Interviewer: What chemical problem does this site pose?

Designer: The target, an IrrE N-terminal-like domain-containing protein from Nitrospirota, presents strands and loops where backbone groups, hydrophobic side chains and charges lie close together. Our 64-residue minibinder has to cover that surface without leaving buried polar groups unpaired. All structures and outcomes here are computed by a structural model, so they are plausible but unverified by measurement.

Interviewer: The target sequence is: MHRSRPIKITLADLEQLAQTLSIKVSYENLKTSRGGSCRVRETRRIIINKHLPNSEKINLLAKELGEFELAGLDIPEPVRKKIERESREKGREGNQ

The starting binder is: SEERRRIERNIAEVRASFARDRADPNVKRAVIKGPYYEVNFPVSPAALGAIERIILRFLRELLQ

A model of the two together, with the target as the first chain:
Amino acid sequence: MHRSRPIKITLADLEQLAQTLSIKVSYENLKTSRGGSCRVRETRRIIINKHLPNSEKINLLAKELGEFELAGLDIPEPVRKKIERESREKGREGNQ
Amino acid sequence: SEERRRIERNIAEVRASFARDRADPNVKRAVIKGPYYEVNFPVSPAALGAIERIILRFLRELLQ
């Protein structure tokens, strides 16, 4: 007997992928900024405003992870699809 | 040491970049690219100070 499970991803799912990529995820008070990424020496970091709703943290982290090379990684399908979805929406900003 | 001097140079470069962004009323992103650090942040003017402090904290931790 197989019980169907929700395929909704969590923030922890994305944090685990970040850890696999050696990317540190930090939650900071960024006032009105959502967040972004940086690299200091060999350490890549994604910094997320700790005051965002959880759904927005998920969206932002997925979008930022899409900027990294994911080829060859064994990524759960729901996680990969979320990253692809958020990366696709990037092209809808106000240029062409 | 050579590494310490490089980190101190990186700190100075980050501070100069944020000072330029603070002087620009139209700034929308903090963007810095170098061999040892990269910053690419959407910002509001109100957030610049907080973001600079965080980046400098990470750099200063390398001097420990």
């Amino acid at each position: 007997m197989h019980r169907s499970r929700p395929i909704k991803i969590t923030l922890a799912d994305l944090e685990q992928l970040a850890q696999t990529l050696s990317i540190k995820v930090s939650y900071e008070n960024l006032k009105t900024s959502r967040g972004g990424s940086c690299r200091v020496r060999e350490t890549r970091r994604i910094i997320i405003n700790k005051h965002l709703p959880n759904s927005e943290k998920i969206n932002l982290l997925a979008k930022e992870l899409g900027e990294f090379e994911l080829a060859g990684l064994d990524i759960p399908e729901p996680v990969r699809k979320k990253i692809e979805r958020e990366s696709r929406e990037k092209g809808r900003e106000g240029n062409q | 040491s050579e590494e310490r001097r490089r980190i101190e140079r990186n700190i100075a470069e980050v501070r100069a970049s944020f000072a330029r962004d603070r002087a620009d009323p139209n700034v929308k992103r903090a963007v810095i690219k170098g061999p040892y650090y990269e910053v690419n942040f959407p910002v509001s003017p109100a957030a610049l100070g907080a973001i600079e402090r965080i980046i400098l904290r990470f750099l200063r931790e390398l001097l420990q």

Each round mutates the best design so far, the parent sequence. What happens with Y36G+F58L, in a binder loop and helix 2?

Designer: Predicted binding is about unchanged, so the parent sequence stays. Binder G36 keeps the backbone hydrogen bond to target R41 but lacks the tyrosine's packing there. Where F58 lies against target C38, V40, R45 and I47, leucine retains only R45. The pair could conceal opposing effects.

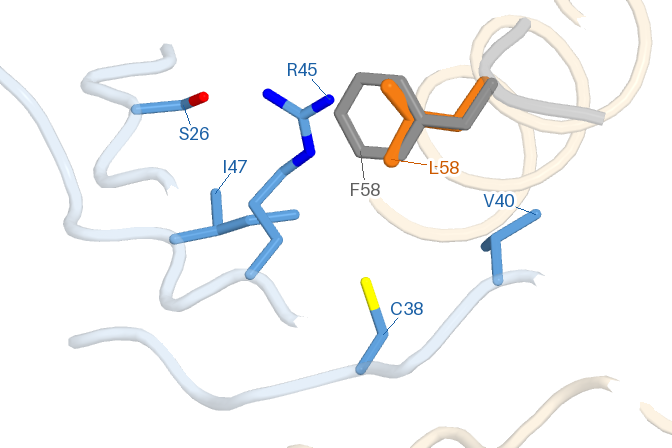
F58L beside target S26, C38, V40, R45 and I47, with the old side chain gray, the new one orange and target residues blue. Throughout, dashed lines are the polar contacts of just the one model drawn; the text counts only contacts that most of the models share.

Interviewer: What about F41N, in strand 2?

Designer: It is a far poorer predicted binder and is dropped. The phenyl ring covers target L30, G35, G36 and I47, whereas the asparagine variant cannot be placed reliably on the target. Glycines leave a flat backbone surface accessible, which probably suits a broad ring much better than a small polar amide.

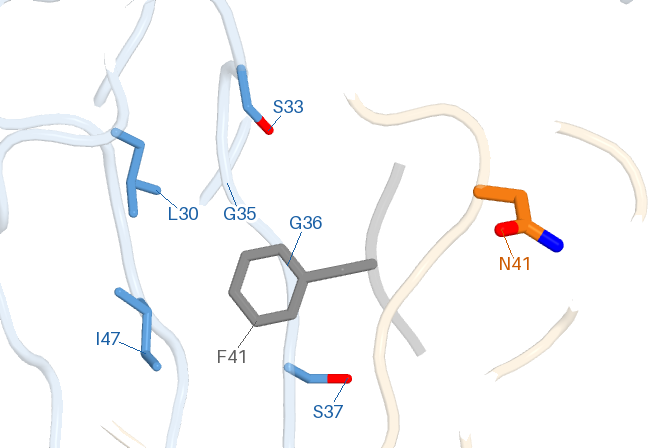
F41N, laid onto the earlier design's pose, with target L30, S33, G35, G36, S37 and I47.

Interviewer: And A47S, in helix 2?

Designer: Predicted binding is improved, and A47S enters the parent sequence. Alanine grazes target L30 and S33; serine also brushes K31 and T32. A small hydroxyl may suit this largely polar loop. Binder E38 also gains packing and a salt bridge with target R39, so the benefit could be partly indirect.

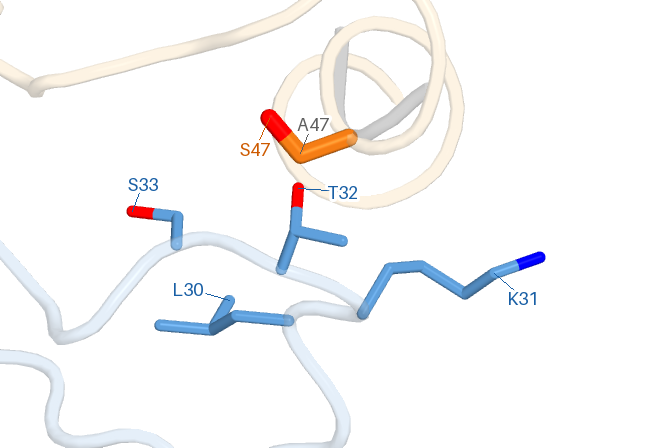
A47S with target L30, K31, T32 and S33.

Interviewer: How does V39L+I51L fare, in strand 2 and helix 2?

Designer: Predicted binding is essentially the same, and neither mutation is kept. Binder position 39 still only skims target S37 and C38, while 51 stays lightly against L30 and leaves S33. Binder I55 loses its packing on target C38, but these conservative hydrophobic exchanges seem tolerated together.

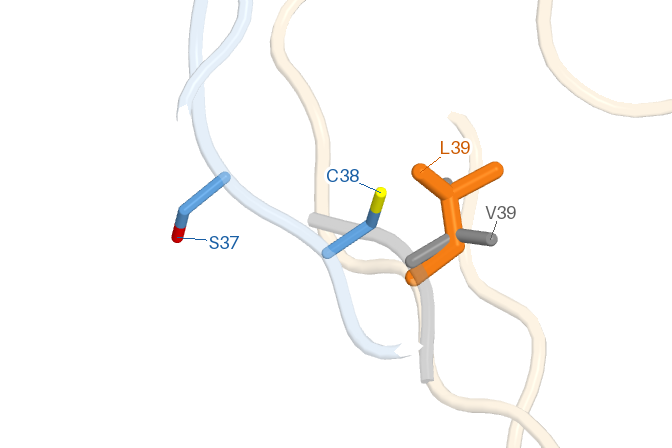
V39L with target S37 and C38.

Interviewer: What does I51H do on its own?

Designer: It greatly reduces predicted binding, so isoleucine stays. Histidine actually makes closer contact, resting on target L30 and hydrogen bonding to S33, and the contacts alone don't explain the loss. One possibility is that burying a polar ring costs more than the new bond repays.

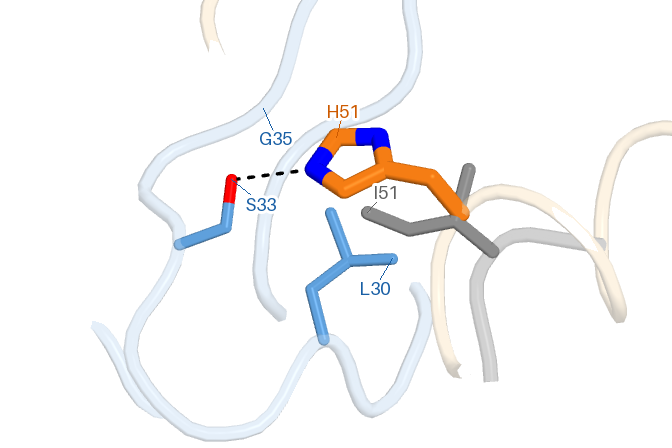
I51H with target L30, S33 and G35.

Interviewer: And F58L alone, now with S47 present?

Designer: This is a better predicted binder and becomes the parent sequence. Here phenylalanine contacts target C38, R45 and I47, while leucine sits against V40 and R45. It may fit more comfortably between the valine and the arginine's hydrocarbon stem. The first round differed at binder positions 36 and 47, so context seems to matter.

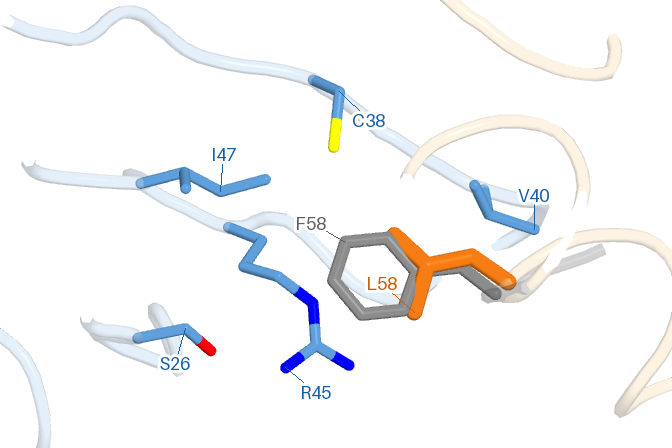
F58L with target S26, C38, V40, R45 and I47.

Interviewer: What follows from L58V?

Designer: Predicted binding falls sharply, and leucine is retained. Valine still meets target V40 and R45, but the backbone of binder G34 and P35 loses its hydrogen bonds to target R39. Valine is shorter, branches near the backbone and favors helices less, any of which might disturb how the binder sits.

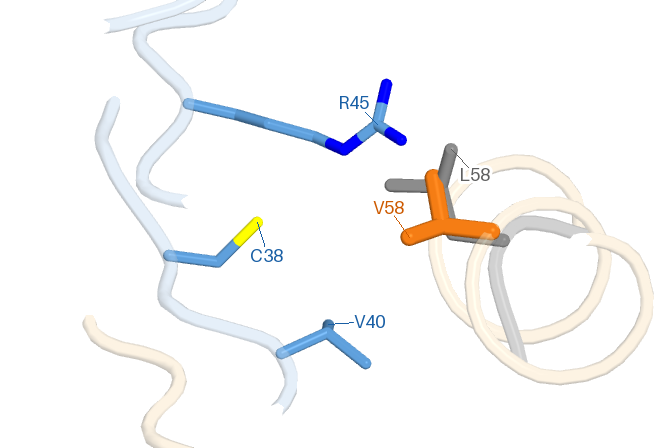
L58V with target C38, V40 and R45.

Interviewer: How about P35A+V39M, in the loop and strand 2?

Designer: The pair gives a poorer predicted binder and is set aside. Binder position 35 loses its backbone hydrogen bond to target R39. Methionine reaches target C38, while binder I55 loses that contact. A looser loop or competition for the cysteine could be responsible, but this round cannot separate them.

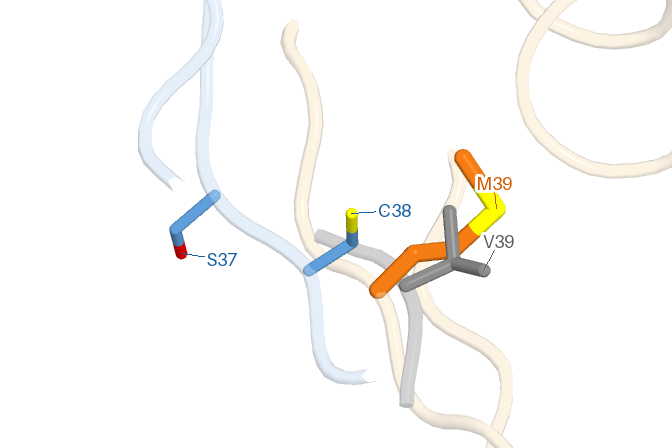
V39M with target S37 and C38.

Interviewer: What is the result of R57K, in helix 2?

Designer: Predicted binding is reduced, so R57 remains. Arginine forms a salt bridge with target E28, whereas lysine finds no lasting partner. The charge is the same, which suggests that arginine's reach and its broad hydrogen-bonding group matter here.

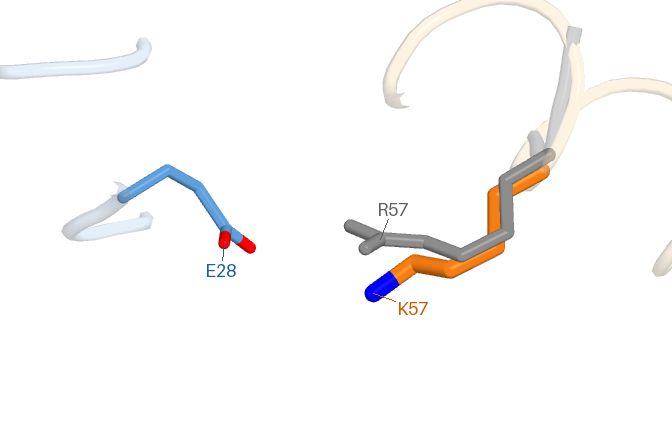
R57K with target E28.

Interviewer: And Y36G+P42A, in the loop and strand 2?

Designer: Predicted binding improves, and both join the parent sequence. Binder G36 keeps its backbone pairing with target R41 and adds another hydrogen bond to it. A42 preserves the bond to target S33 and replaces proline's packing on target G35 with a backbone hydrogen bond, plausibly because alanine has the amide hydrogen that proline lacks. Meanwhile, binder G34 and P35 release target R39, and L58 leaves target V40. Neither mutation can take sole credit.

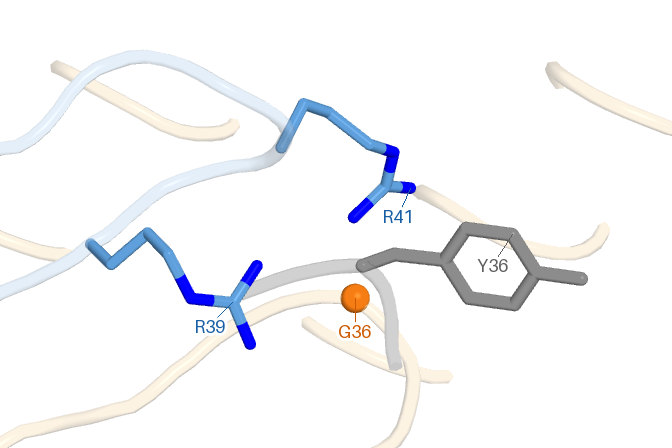
Y36G with target R39 and R41.

Interviewer: What does R6L do in helix 1?

Designer: It leaves predicted binding about where it was and is not adopted. Either side chain makes only glancing contact with target R41, so this position probably contributes little.

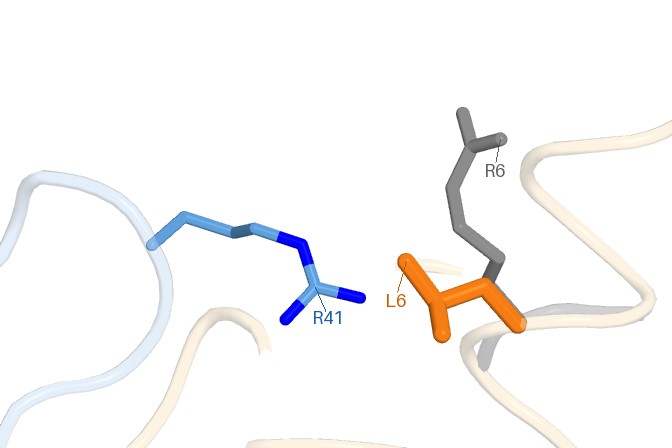
R6L with target R41.

Interviewer: How does F41Y+L58D turn out?

Designer: It is a much poorer predicted binder and is discarded. F41 covers target G35, G36, S37 and I47, but tyrosine merely brushes S37. Hydrogen bonds from binder A42 to target G35 and from binder G36 to target R41 are also lost in part of the interface. D58 touches target V40 and gains a salt bridge with R45, yet that does not rescue the pair. Adding polar groups to a hydrophobic region may be costly, though either mutation could dominate.

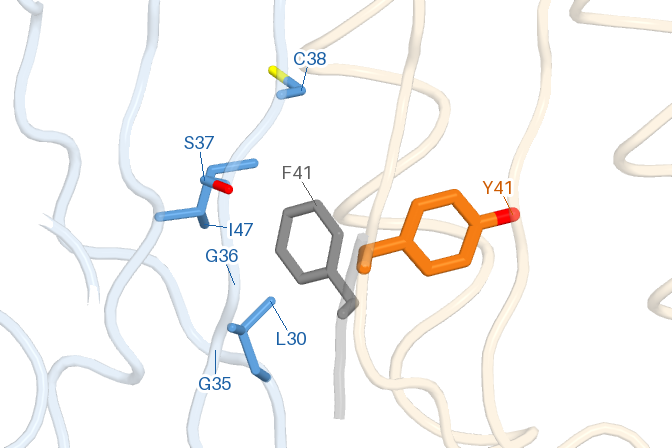
F41Y with target L30, G35, G36, S37, C38 and I47.

Interviewer: What about G36D+E38Y, in the binder's loop and strand 2?

Designer: Predicted binding is roughly unchanged, and the parent sequence stands. D36 gains packing and a salt bridge with target R41, though glycine's extra hydrogen bond goes. Y38 gives up glutamate's packing and salt bridge with target R39. Both keep their backbone pairing, and the gains and losses may cancel.

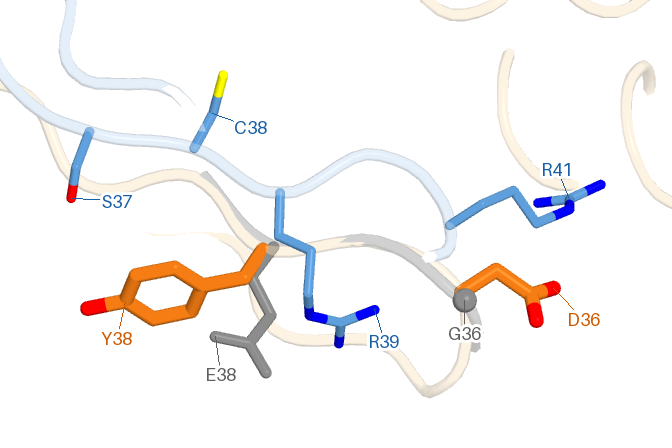
G36D+E38Y with target S37, C38, R39 and R41.

Interviewer: And E38I by itself?

Designer: It is a comparable predicted binder, so E38 stays. Isoleucine loses the salt bridge and packing with target R39 but holds the backbone hydrogen bond. That salt bridge therefore looks dispensable, perhaps because water competes for the charges, or because isoleucine's preference for strands compensates.

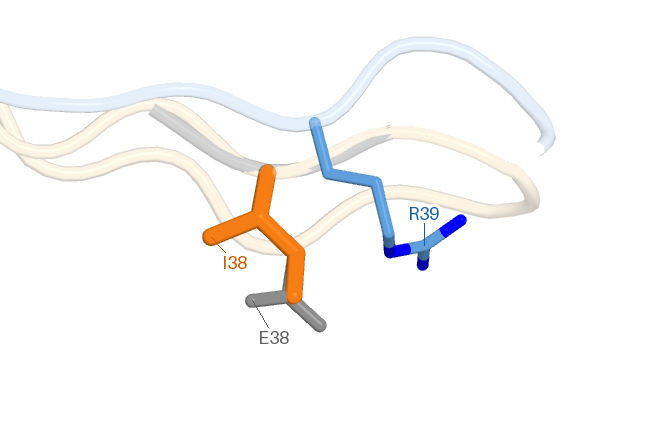
E38I with target R39.

Interviewer: What happens with Y37D, also in strand 2?

Designer: Predicted binding is reduced, and the mutation is left out. Tyrosine lightly touches target R39, V40 and R41, and aspartate only R39. Binder N10 and G36 lose hydrogen bonds to target R41, while L58 and L59 replace L62 against target V40. Aspartate is charged and forms strands poorly, so it may unsettle this region.

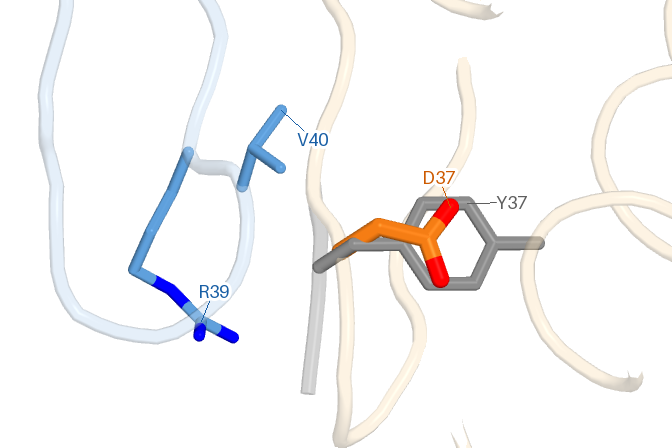
Y37D with target R39 and V40.

Interviewer: And Y37V at the same position?

Designer: Predicted binding shows little change, so tyrosine stays. Like aspartate, valine only grazes target R39, and the binder again loses G36's extra bond to target R41 and L62's contact with target V40. Those losses alone thus cannot explain Y37D. Binder G34 and P35 regain bonds to target R39, and an uncharged, strand-friendly residue may be enough at 37.

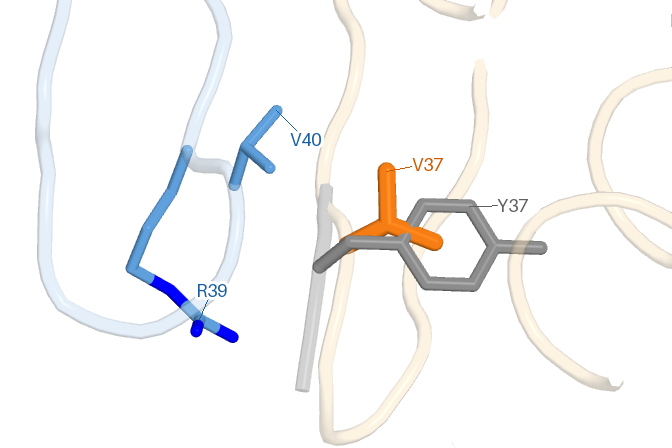
Y37V with target R39 and V40.

Interviewer: Which design is best overall?

Designer: The one carrying Y36G+P42A+A47S+F58L, a far better predicted binder than the start, with a confidently modelled interface. Its sequence is: SEERRRIERNIAEVRASFARDRADPNVKRAVIKGPGYEVNFAVSPASLGAIERIILRLLRELLQ

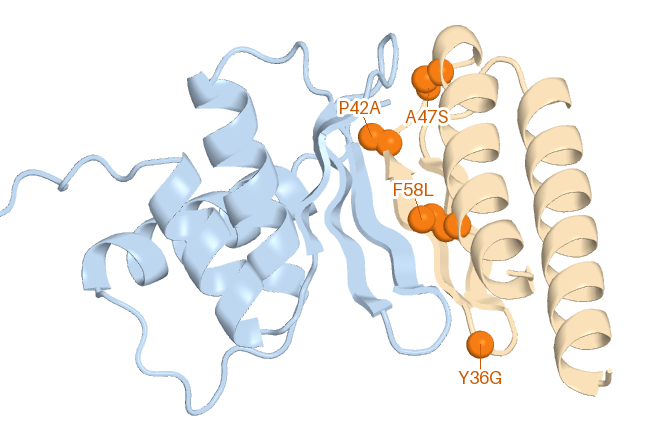
The whole final complex, with the target pale blue, the binder pale orange and side chains that differ from the start as orange spheres.

Interviewer: So what does this target want from a binder?

Designer: The predictions favor backbone pairing, with binder positions 36, 38, 40 and 42 bonded to target R41, R39, S37 and G35, respectively. Glycine at 36 and alanine at 42 are favored together, while 38 tolerates other side chains. Beside that strand, they favor phenylalanine at 41 over the target's glycines and I47, leucine at 58 against target R45, arginine at 57 for target E28, and serine at 47 by target S33. Binder I54, I55 and L62 add packing, and E3 and N10 engage target R41, though none of these is varied.

The predictions argue against asparagine at binder position 41, histidine at 51, valine at 58, lysine at 57 and aspartate at 37, as well as the pairs P35A+V39M and F41Y+L58D. Overall, they favor preserving backbone pairing and hydrophobic fit over adding a polar side-chain contact at their expense.